A nanobody against a Fido domain-containing protein

The surface covered by this nanobody is made of helical side chains, a neighbouring loop and the C-terminal tail of the target, a Fido domain-containing protein from Actinomycetes. None of these binders has been made or assayed, and all structures and outcomes are computed predictions.

Target sequence: MIWTPEIIDIFRTYAAIYPEHPEVRDTGLLQSSVDRPRTTLFGTEQYPSIHDKAASILDSFCRNYSLVDGNKRCAWIAVELIYFRNLGAIWVAGDVAAYDLVIRASDSHLDVSDIAHDLRAGFSQTQS

Starting nanobody: QVQLVESGGGLVQAGGSLRLSCAASGYTSGILVMGWYRQAPGKERELVAGILVGSGDTYYADSVKGRFTISRDNAKNTVYLQMNSLKPEDTAVYYCAAALRGYGGAKYWGQGTQVTVSS

Modelled complex:
């Protein structure tokens, strides 16, 4: 079973990193963004891999604007939680590449599979 | 540079417990994650448990879930691995590891501490 975050997991992590609290603009869109990785159609998971799940929640947070501020921050937190909690993996491609990916997901028309490929390339378990 | 010093290894009977400690010193403000790897004779080193320094979120390998607990003392930059219900299969050299923020996964290793579980 692949773990994905709830709103509380994301907000708890946010509070550990940033001094302000996220202000919710639209509760329905927020819940929808968090639920997207678990989407099924006719009993079939739409985002079956960890990479697809992380990409789907990143995409939804960046596009839905469910928060007044911090949508990109919450999007990245959700991605980091998915990779760490399931794989013990962290982002190793550097801060510039992470920022560029989030901006491209927000501003460009990358689809979920493109985002998933870029996420897969940048996350790694620590190797000996 | 980051220096990691492990302690707490030893010989224990199956079903017993040990607590490993890893103290980090040097450039500790840049540490993103700390964790424990182990290597048994003739096997590759494997990730056992990890903890994100900022959020406190944890990861455990399936072979240790429910038996091992990783924790961190924020004030001392010290990470602990509480190992309960130990099995002979847990026998290995346990290494503390740390990875830095923003350096493409730059990694630091401790010297290792031997854990031996007798049947």
């Amino acid at each position: 079973m692949i773990w994905t975050p709830e709103i509380i997991d994301i907000f708890r992590t946010y509070a550990a990193i940033y001094p302000e609290h996220p202000e919710v603009r639209d509760t329905g869109l927020l819940q929808s963004s968090v639920d997207r990785p678990r989407t099924t159609l006719f009993g079939t998971e739409q985002y079956p891999s960890i990479h697809d799940k992380a990409a789907s929640i990143l995409d939804s947070f960046c596009r839905n604007y469910s928060l007044v501020d911090g949508n990109k921050r919450c999007a990245w937190i959700a991605v980091e939680l998915i990779y760490f909690r399931n794989l013990g993996a962290i982002w190793v491609a550097g801060d510039v590449a992470a920022y560029d990916l989030v901006i491209r997901a927000s501003d460009s028309h990358l689809d979920v599979s493109d985002i998933a490929h870029d996420l897969r390339a940048g996350f790694s378990q620590t190797q000996s | 540079q980051v220096q990691l010093v492990e302690s707490g290894g030893g010989l224990v009977q199956a079903g017993g417990s040990l607590r490993l400690s890893c103290a980090a010193s040097g450039y500790t403000s840049g540490i993103l994650v700390m964790g424990w790897y182990r290597q048994a004779p003739g096997k590759e080193r494997e990730l056992v448990a990890g903890i994100l320094v900022g959020s406190g979120d944890t990861y455990y390998a399936d072979s240790v879930k429910g038996r091992f607990t990783i924790s961190r003392d924020n004030a001392k930059n010290t990470v602990y691995l509480q190992m309960n219900s130990l099995k002979p299969e847990d026998t290995a050299v346990y290494y503390c590891a740390a990875a830095l923020r923003g350096y493409g996964g730059a990694k630091y290793w401790g010297q290792g501490t031997q854990v031996t579980v007798s049947s």

Residues are numbered sequentially along each chain, not by an antibody scheme. At the outset, the binder's CDR2 lies against target residues T13, L81 and F84 through G88, and CDR1 touches F84 and I90. Framework and CDR3 residues meet the target's tail, T126 to S128. Each candidate carries one or two replacements in the binder and is compared with the reference, the best design up to that point.

1. With D57M in CDR2, the candidate is expected to be a stronger binder. The aspartate lies against target L81 and forms a salt bridge with R85. Methionine gives up the charge pair but still touches both residues and reaches W3 and F84 as well. A flexible, nonpolar chain seems to suit this largely hydrophobic patch better than a carboxylate does. D57M enters the reference.

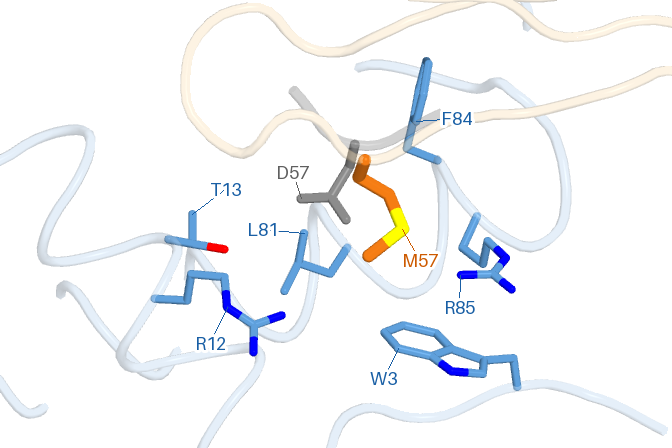
D57M near target W3, L81, F84 and R85, with the old side chain gray, the new one orange and target residues blue. These views use one predicted model apiece and draw its polar contacts as dashes; some don't hold up in repeat predictions, and the text doesn't count them.

2. Y59H, also in CDR2, is inferior by the score and is dropped. The tyrosine rests on target F84, N86, L87 and G88. Histidine gains hydrogen bonds to the backbone of R85 and G88 but leaves N86, and binder L47 loses contact with target Q125. The new bonds apparently do not repay the loss of the larger ring.

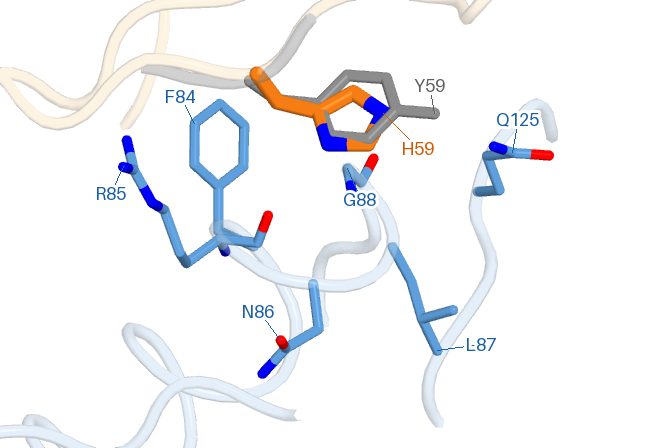
Y59H beside target F84 through G88.

3. Y59M together with K107R in CDR3 gives a weaker predicted binder, so neither is kept. Methionine touches target F84, R85 and G88, but no longer N86 or L87. Arginine retains the lysine's charge without retaining its steady contact with target T126. Either loss could be responsible.

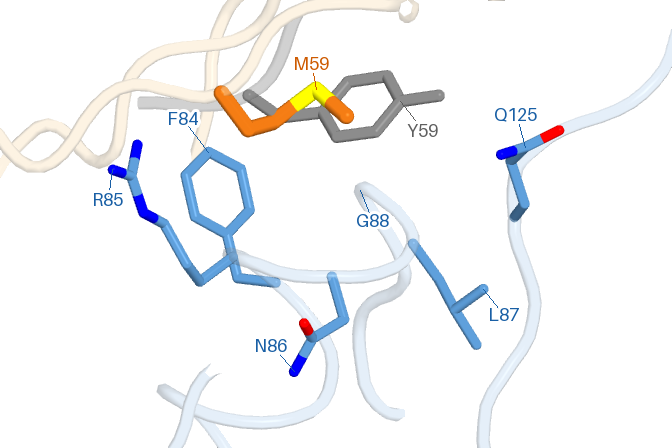
Y59M with target F84 through G88.

4. The Y59E candidate is expected to be a much weaker binder and is set aside. No reliable binding geometry emerges, so new contacts cannot be read. A plausible cause is the cost of putting a charge where an aromatic ring covers target F84 and the end of its helix.

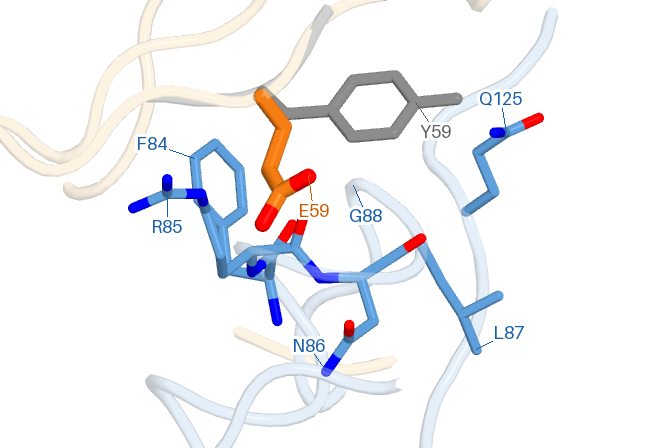
Y59E, laid onto the reference pose, near target F84 through G88.

5. Pairing I51Q in CDR2 with K107L proves inferior by the score, leaving the reference unchanged. Binder position 51 only grazes target F84 with either side chain, and leucine meets target T126 as lysine does. The contacts do not explain the decline.

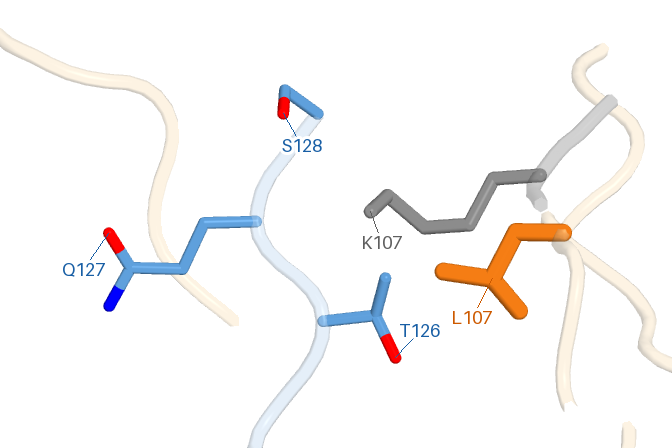
K107L beside target T126, Q127 and S128.

6. S55G in CDR2, combined with K107N, is superior by the score, and both join the reference. Glycine gives up the serine's contact with target T13, while asparagine stays against T126. Elsewhere, binder V53 settles on target A16 and I17 and binder M57 reaches target D9, although binder V33 leaves target I90. Glycine's backbone freedom may let CDR2 shift, but the gain cannot be assigned to either replacement alone.

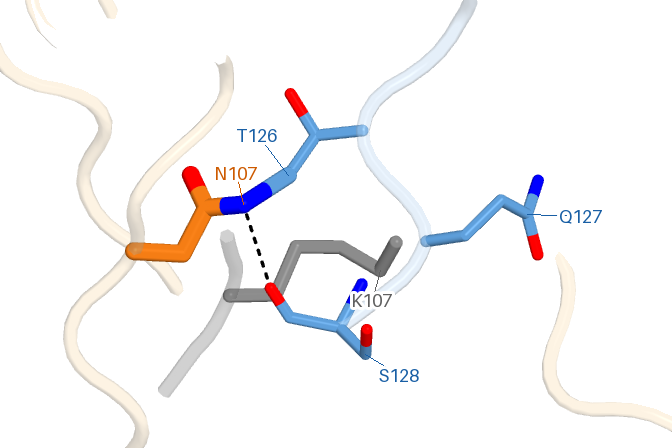
K107N with target T126, Q127 and S128.

7. A much weaker binder is expected from Y59L, which is discarded. The tyrosine's contacts around target F84 and G88 give way to a complex too uncertain to interpret. Hydrophobicity alone seems insufficient here, perhaps because branched leucine lacks the reach and flat face of the ring.

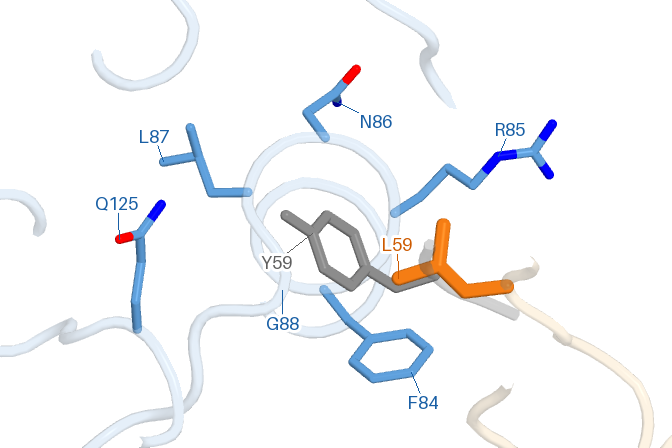
Y59L near target F84 through G88.

8. Y59K is far inferior by the score and is not retained. Lysine holds on to target F84 but loses N86, L87 and G88. A slender, positively charged chain appears to cover this site poorly.

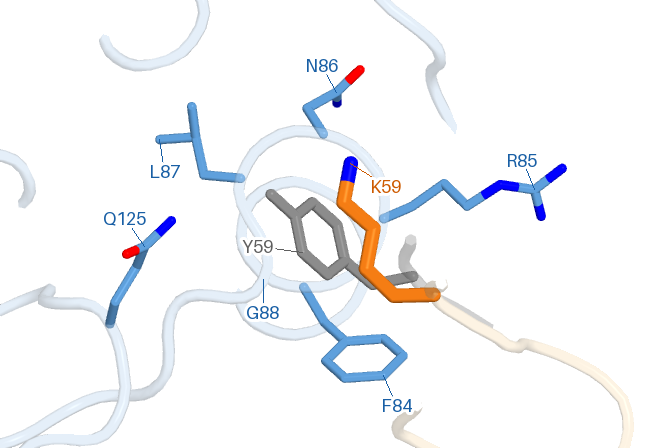
Y59K beside target F84 through G88.

9. G50W, at the start of CDR2, is expected to make a much weaker binder. The glycine is scarcely in contact with target F84, whereas tryptophan presses on F84, G88 and T126. Meanwhile binder L47, V53 and M57 lose their contacts with target G88, I17 and D9, respectively. The bulky ring probably wedges the surfaces out of register, and glycine stays.

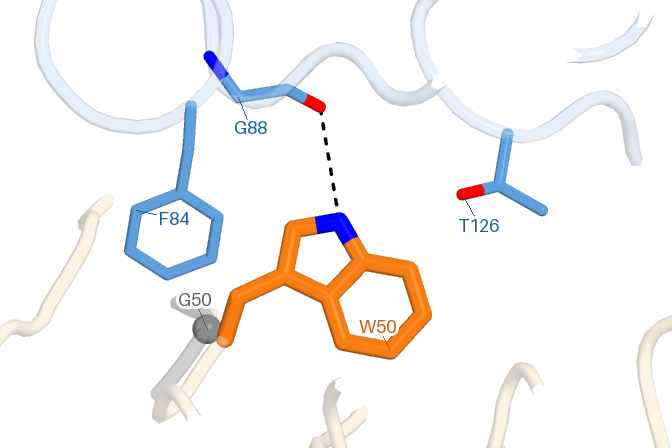
G50W among target F84, G88 and T126.

10. The CDR2 pair V53S and Y59S is far inferior by the score, and the reference stands. Serine at 53 loses the valine's hold on target A16 and I17. Serine at 59 hydrogen-bonds to the backbone of target F84, R85 and G88 but no longer covers N86 or L87. Binder M57 also leaves target D9, and binder R101 loses a hydrogen bond to target Y18 and a salt bridge with E80. The losses are too widespread to pin on one replacement.

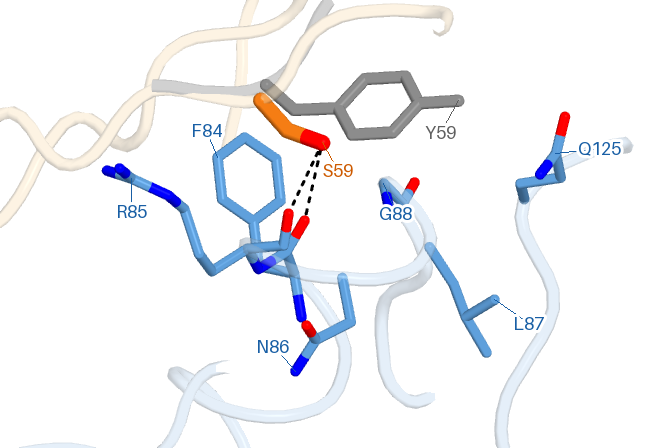
Y59S with target F84 through G88.

11. With M57F, a weaker binder is expected, so methionine remains. Phenylalanine preserves the contacts with target W3, D9, L81 and F84 but misses R85. This suggests that the patch rewards a chain able to bend along it over a rigid ring.

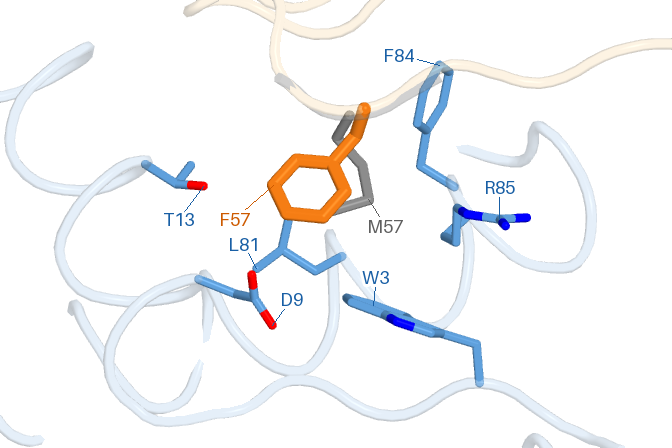
M57F near target W3, D9, L81, F84 and R85.

12. Y59E with G102Q in CDR3 is far inferior by the score and is rejected. The glycine lies at the fringe of target G94 and D95, and the candidate has no dependable placement on the target. Y59E alone has a similar effect in candidate 4, so little can be learned about the glutamine.

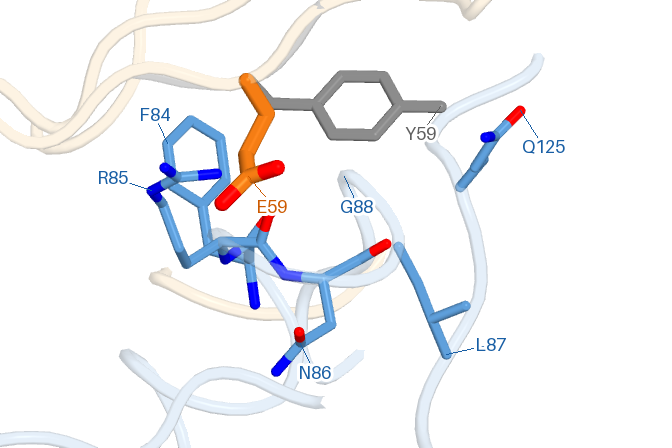
Y59E, superimposed on the reference pose, beside target F84 through G88.

13. Combining Y59F with G104W in CDR3 yields a much weaker predicted binder, and neither is adopted. Phenylalanine touches the same target residues as tyrosine. Tryptophan leans on target V92, where the glycine only skirts V92 and G94. The missing hydroxyl or a constrained CDR3 could be at fault, but the contacts do not account for the drop.

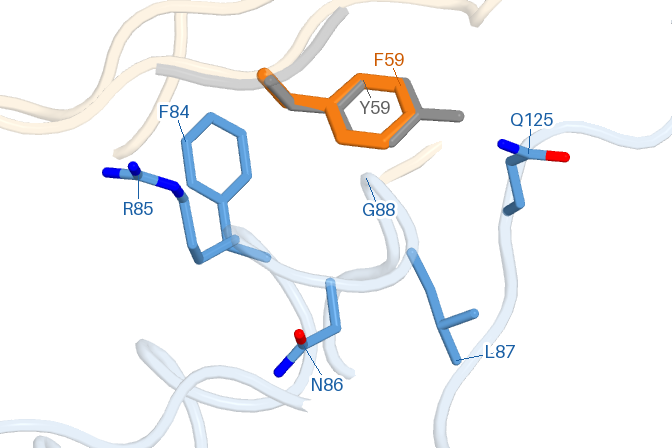
Y59F against target F84 through G88.

14. L52V and Y59M, both in CDR2, are together far inferior by the score and go no further. In the reference, both binder positions bear on target F84, while the candidate finds no trustworthy pose. Altering two supports of the same ring may be too much, though their separate effects are unknown.

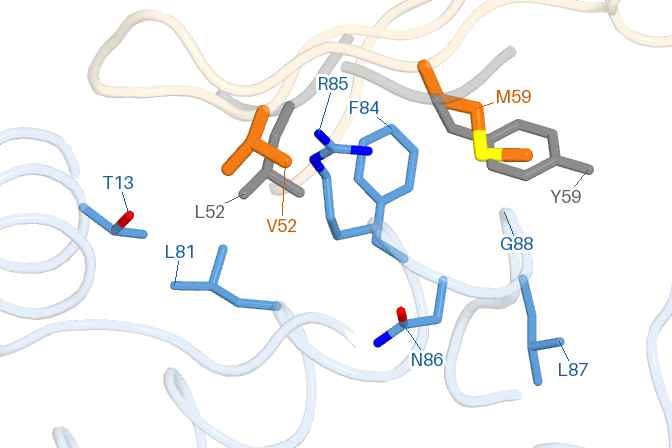
Y59M and L52V near target L81, F84, R85 and G88.

15. M57D restores the original aspartate and is expected to give a much weaker binder. The methionine's contacts with target W3, D9, L81, F84 and R85 yield to an uncertain complex, so a restored salt bridge cannot be assumed. The result agrees with candidate 1 in favoring methionine, which is retained.

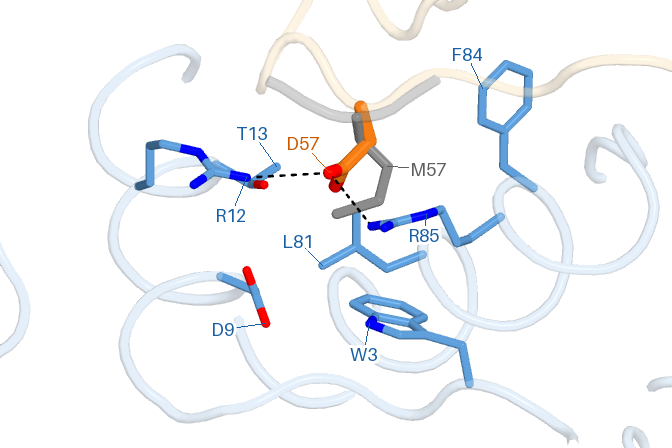
M57D with target W3, D9, L81, F84 and R85.

16. I51H with A99S in CDR3 is inferior by the score and is not carried forward. Before and after, binder position 51 merely brushes target F84, and position 99 brushes I90 and T126. Binder V53 does come away from target A16 and I17, and binder M57 from target D9, which hints at an indirect effect on CDR2.

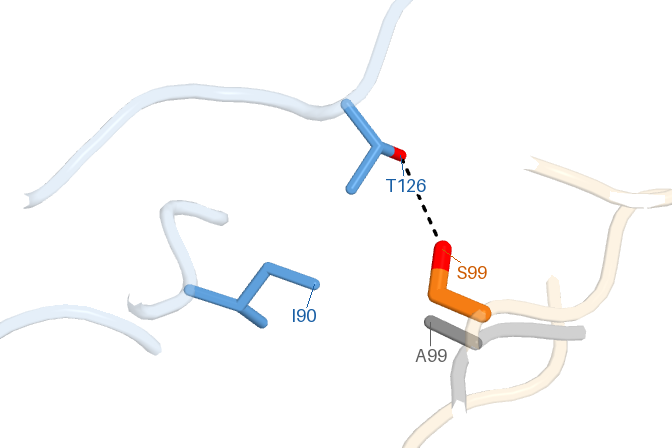
A99S near target I90 and T126.

17. The Y59T candidate is expected to be a much weaker binder, and tyrosine stays. Threonine hydrogen-bonds to the backbone of target F84 and R85 and touches G88, but leaves N86 and L87. Binder V33 regains target I90, while binder V53 and M57 lose the contacts acquired in candidate 6. As with histidine, backbone bonds seem a poor exchange for the tyrosine's coverage.

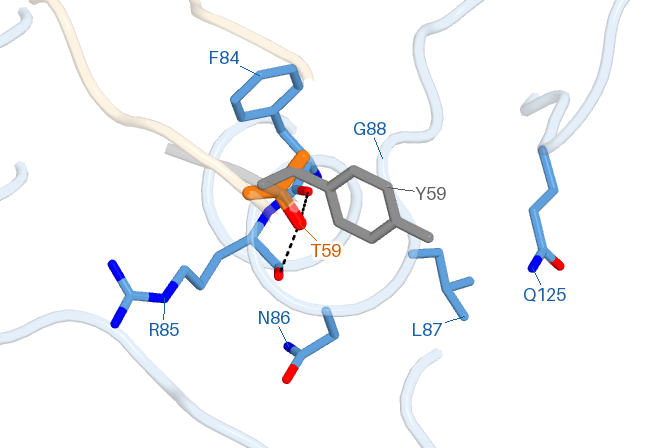
Y59T beside target F84 through G88.

18. G54A in CDR2 is superior by the score and enters the reference. The glycine hardly reaches target A16, whereas alanine sits against I17. Binder A99 now meets target T126, and binder N107 hydrogen-bonds to the backbone of target Q127. One methyl group seems to supply a nonpolar contact and reseat the binder. Binder V53 loses target A16 and I17, and binder M57 loses target D9, so those contacts appear dispensable.

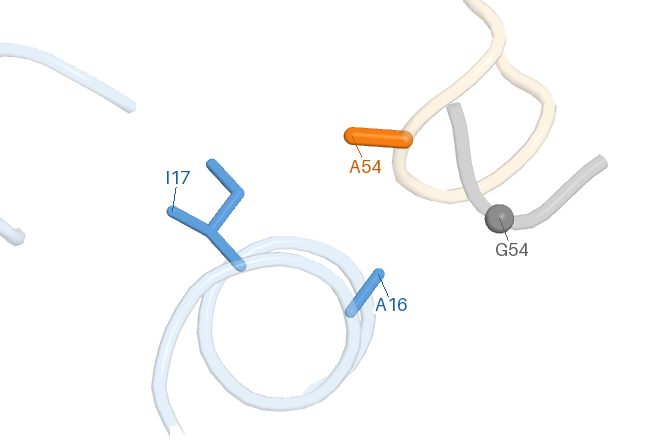
G54A with target A16 and I17.

The best design overall carries G54A, S55G, D57M and K107N. Its modelled interface is confident, and it is expected to be a much stronger binder than the starting nanobody.

Final nanobody: QVQLVESGGGLVQAGGSLRLSCAASGYTSGILVMGWYRQAPGKERELVAGILVAGGMTYYADSVKGRFTISRDNAKNTVYLQMNSLKPEDTAVYYCAAALRGYGGANYWGQGTQVTVSS

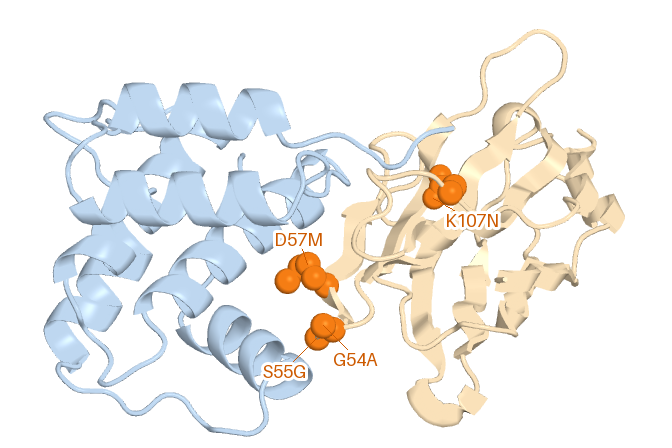
The whole final complex, with the target pale blue, the binder pale orange and side chains that differ from the start as orange spheres.

The predictions favor a binder that surrounds target F84 with nonpolar and aromatic side chains, supplied here by V33, L52, M57 and Y59. Binder position 59 is best served by tyrosine, spanning target F84 and N86 through G88. Every single replacement tried there fares worse, and phenylalanine is tested only alongside another change. At binder position 57, flexible methionine against target W3, L81, F84 and R85 is preferred to a rigid ring or a salt-bridging aspartate. Alanine at binder position 54 suits target I17.

At the target's tail, the favored model uses hydrogen bonds, from binder Y37 to T126, from binder N107 to T126 and Q127, and from the backbone of binder G105 to Q127. N107 and G55 are supported only as a pair. The predictions argue against charge or small polar side chains at binder position 59, against tryptophan at position 50, and against assuming that an added contact or hydrogen bond makes a better design.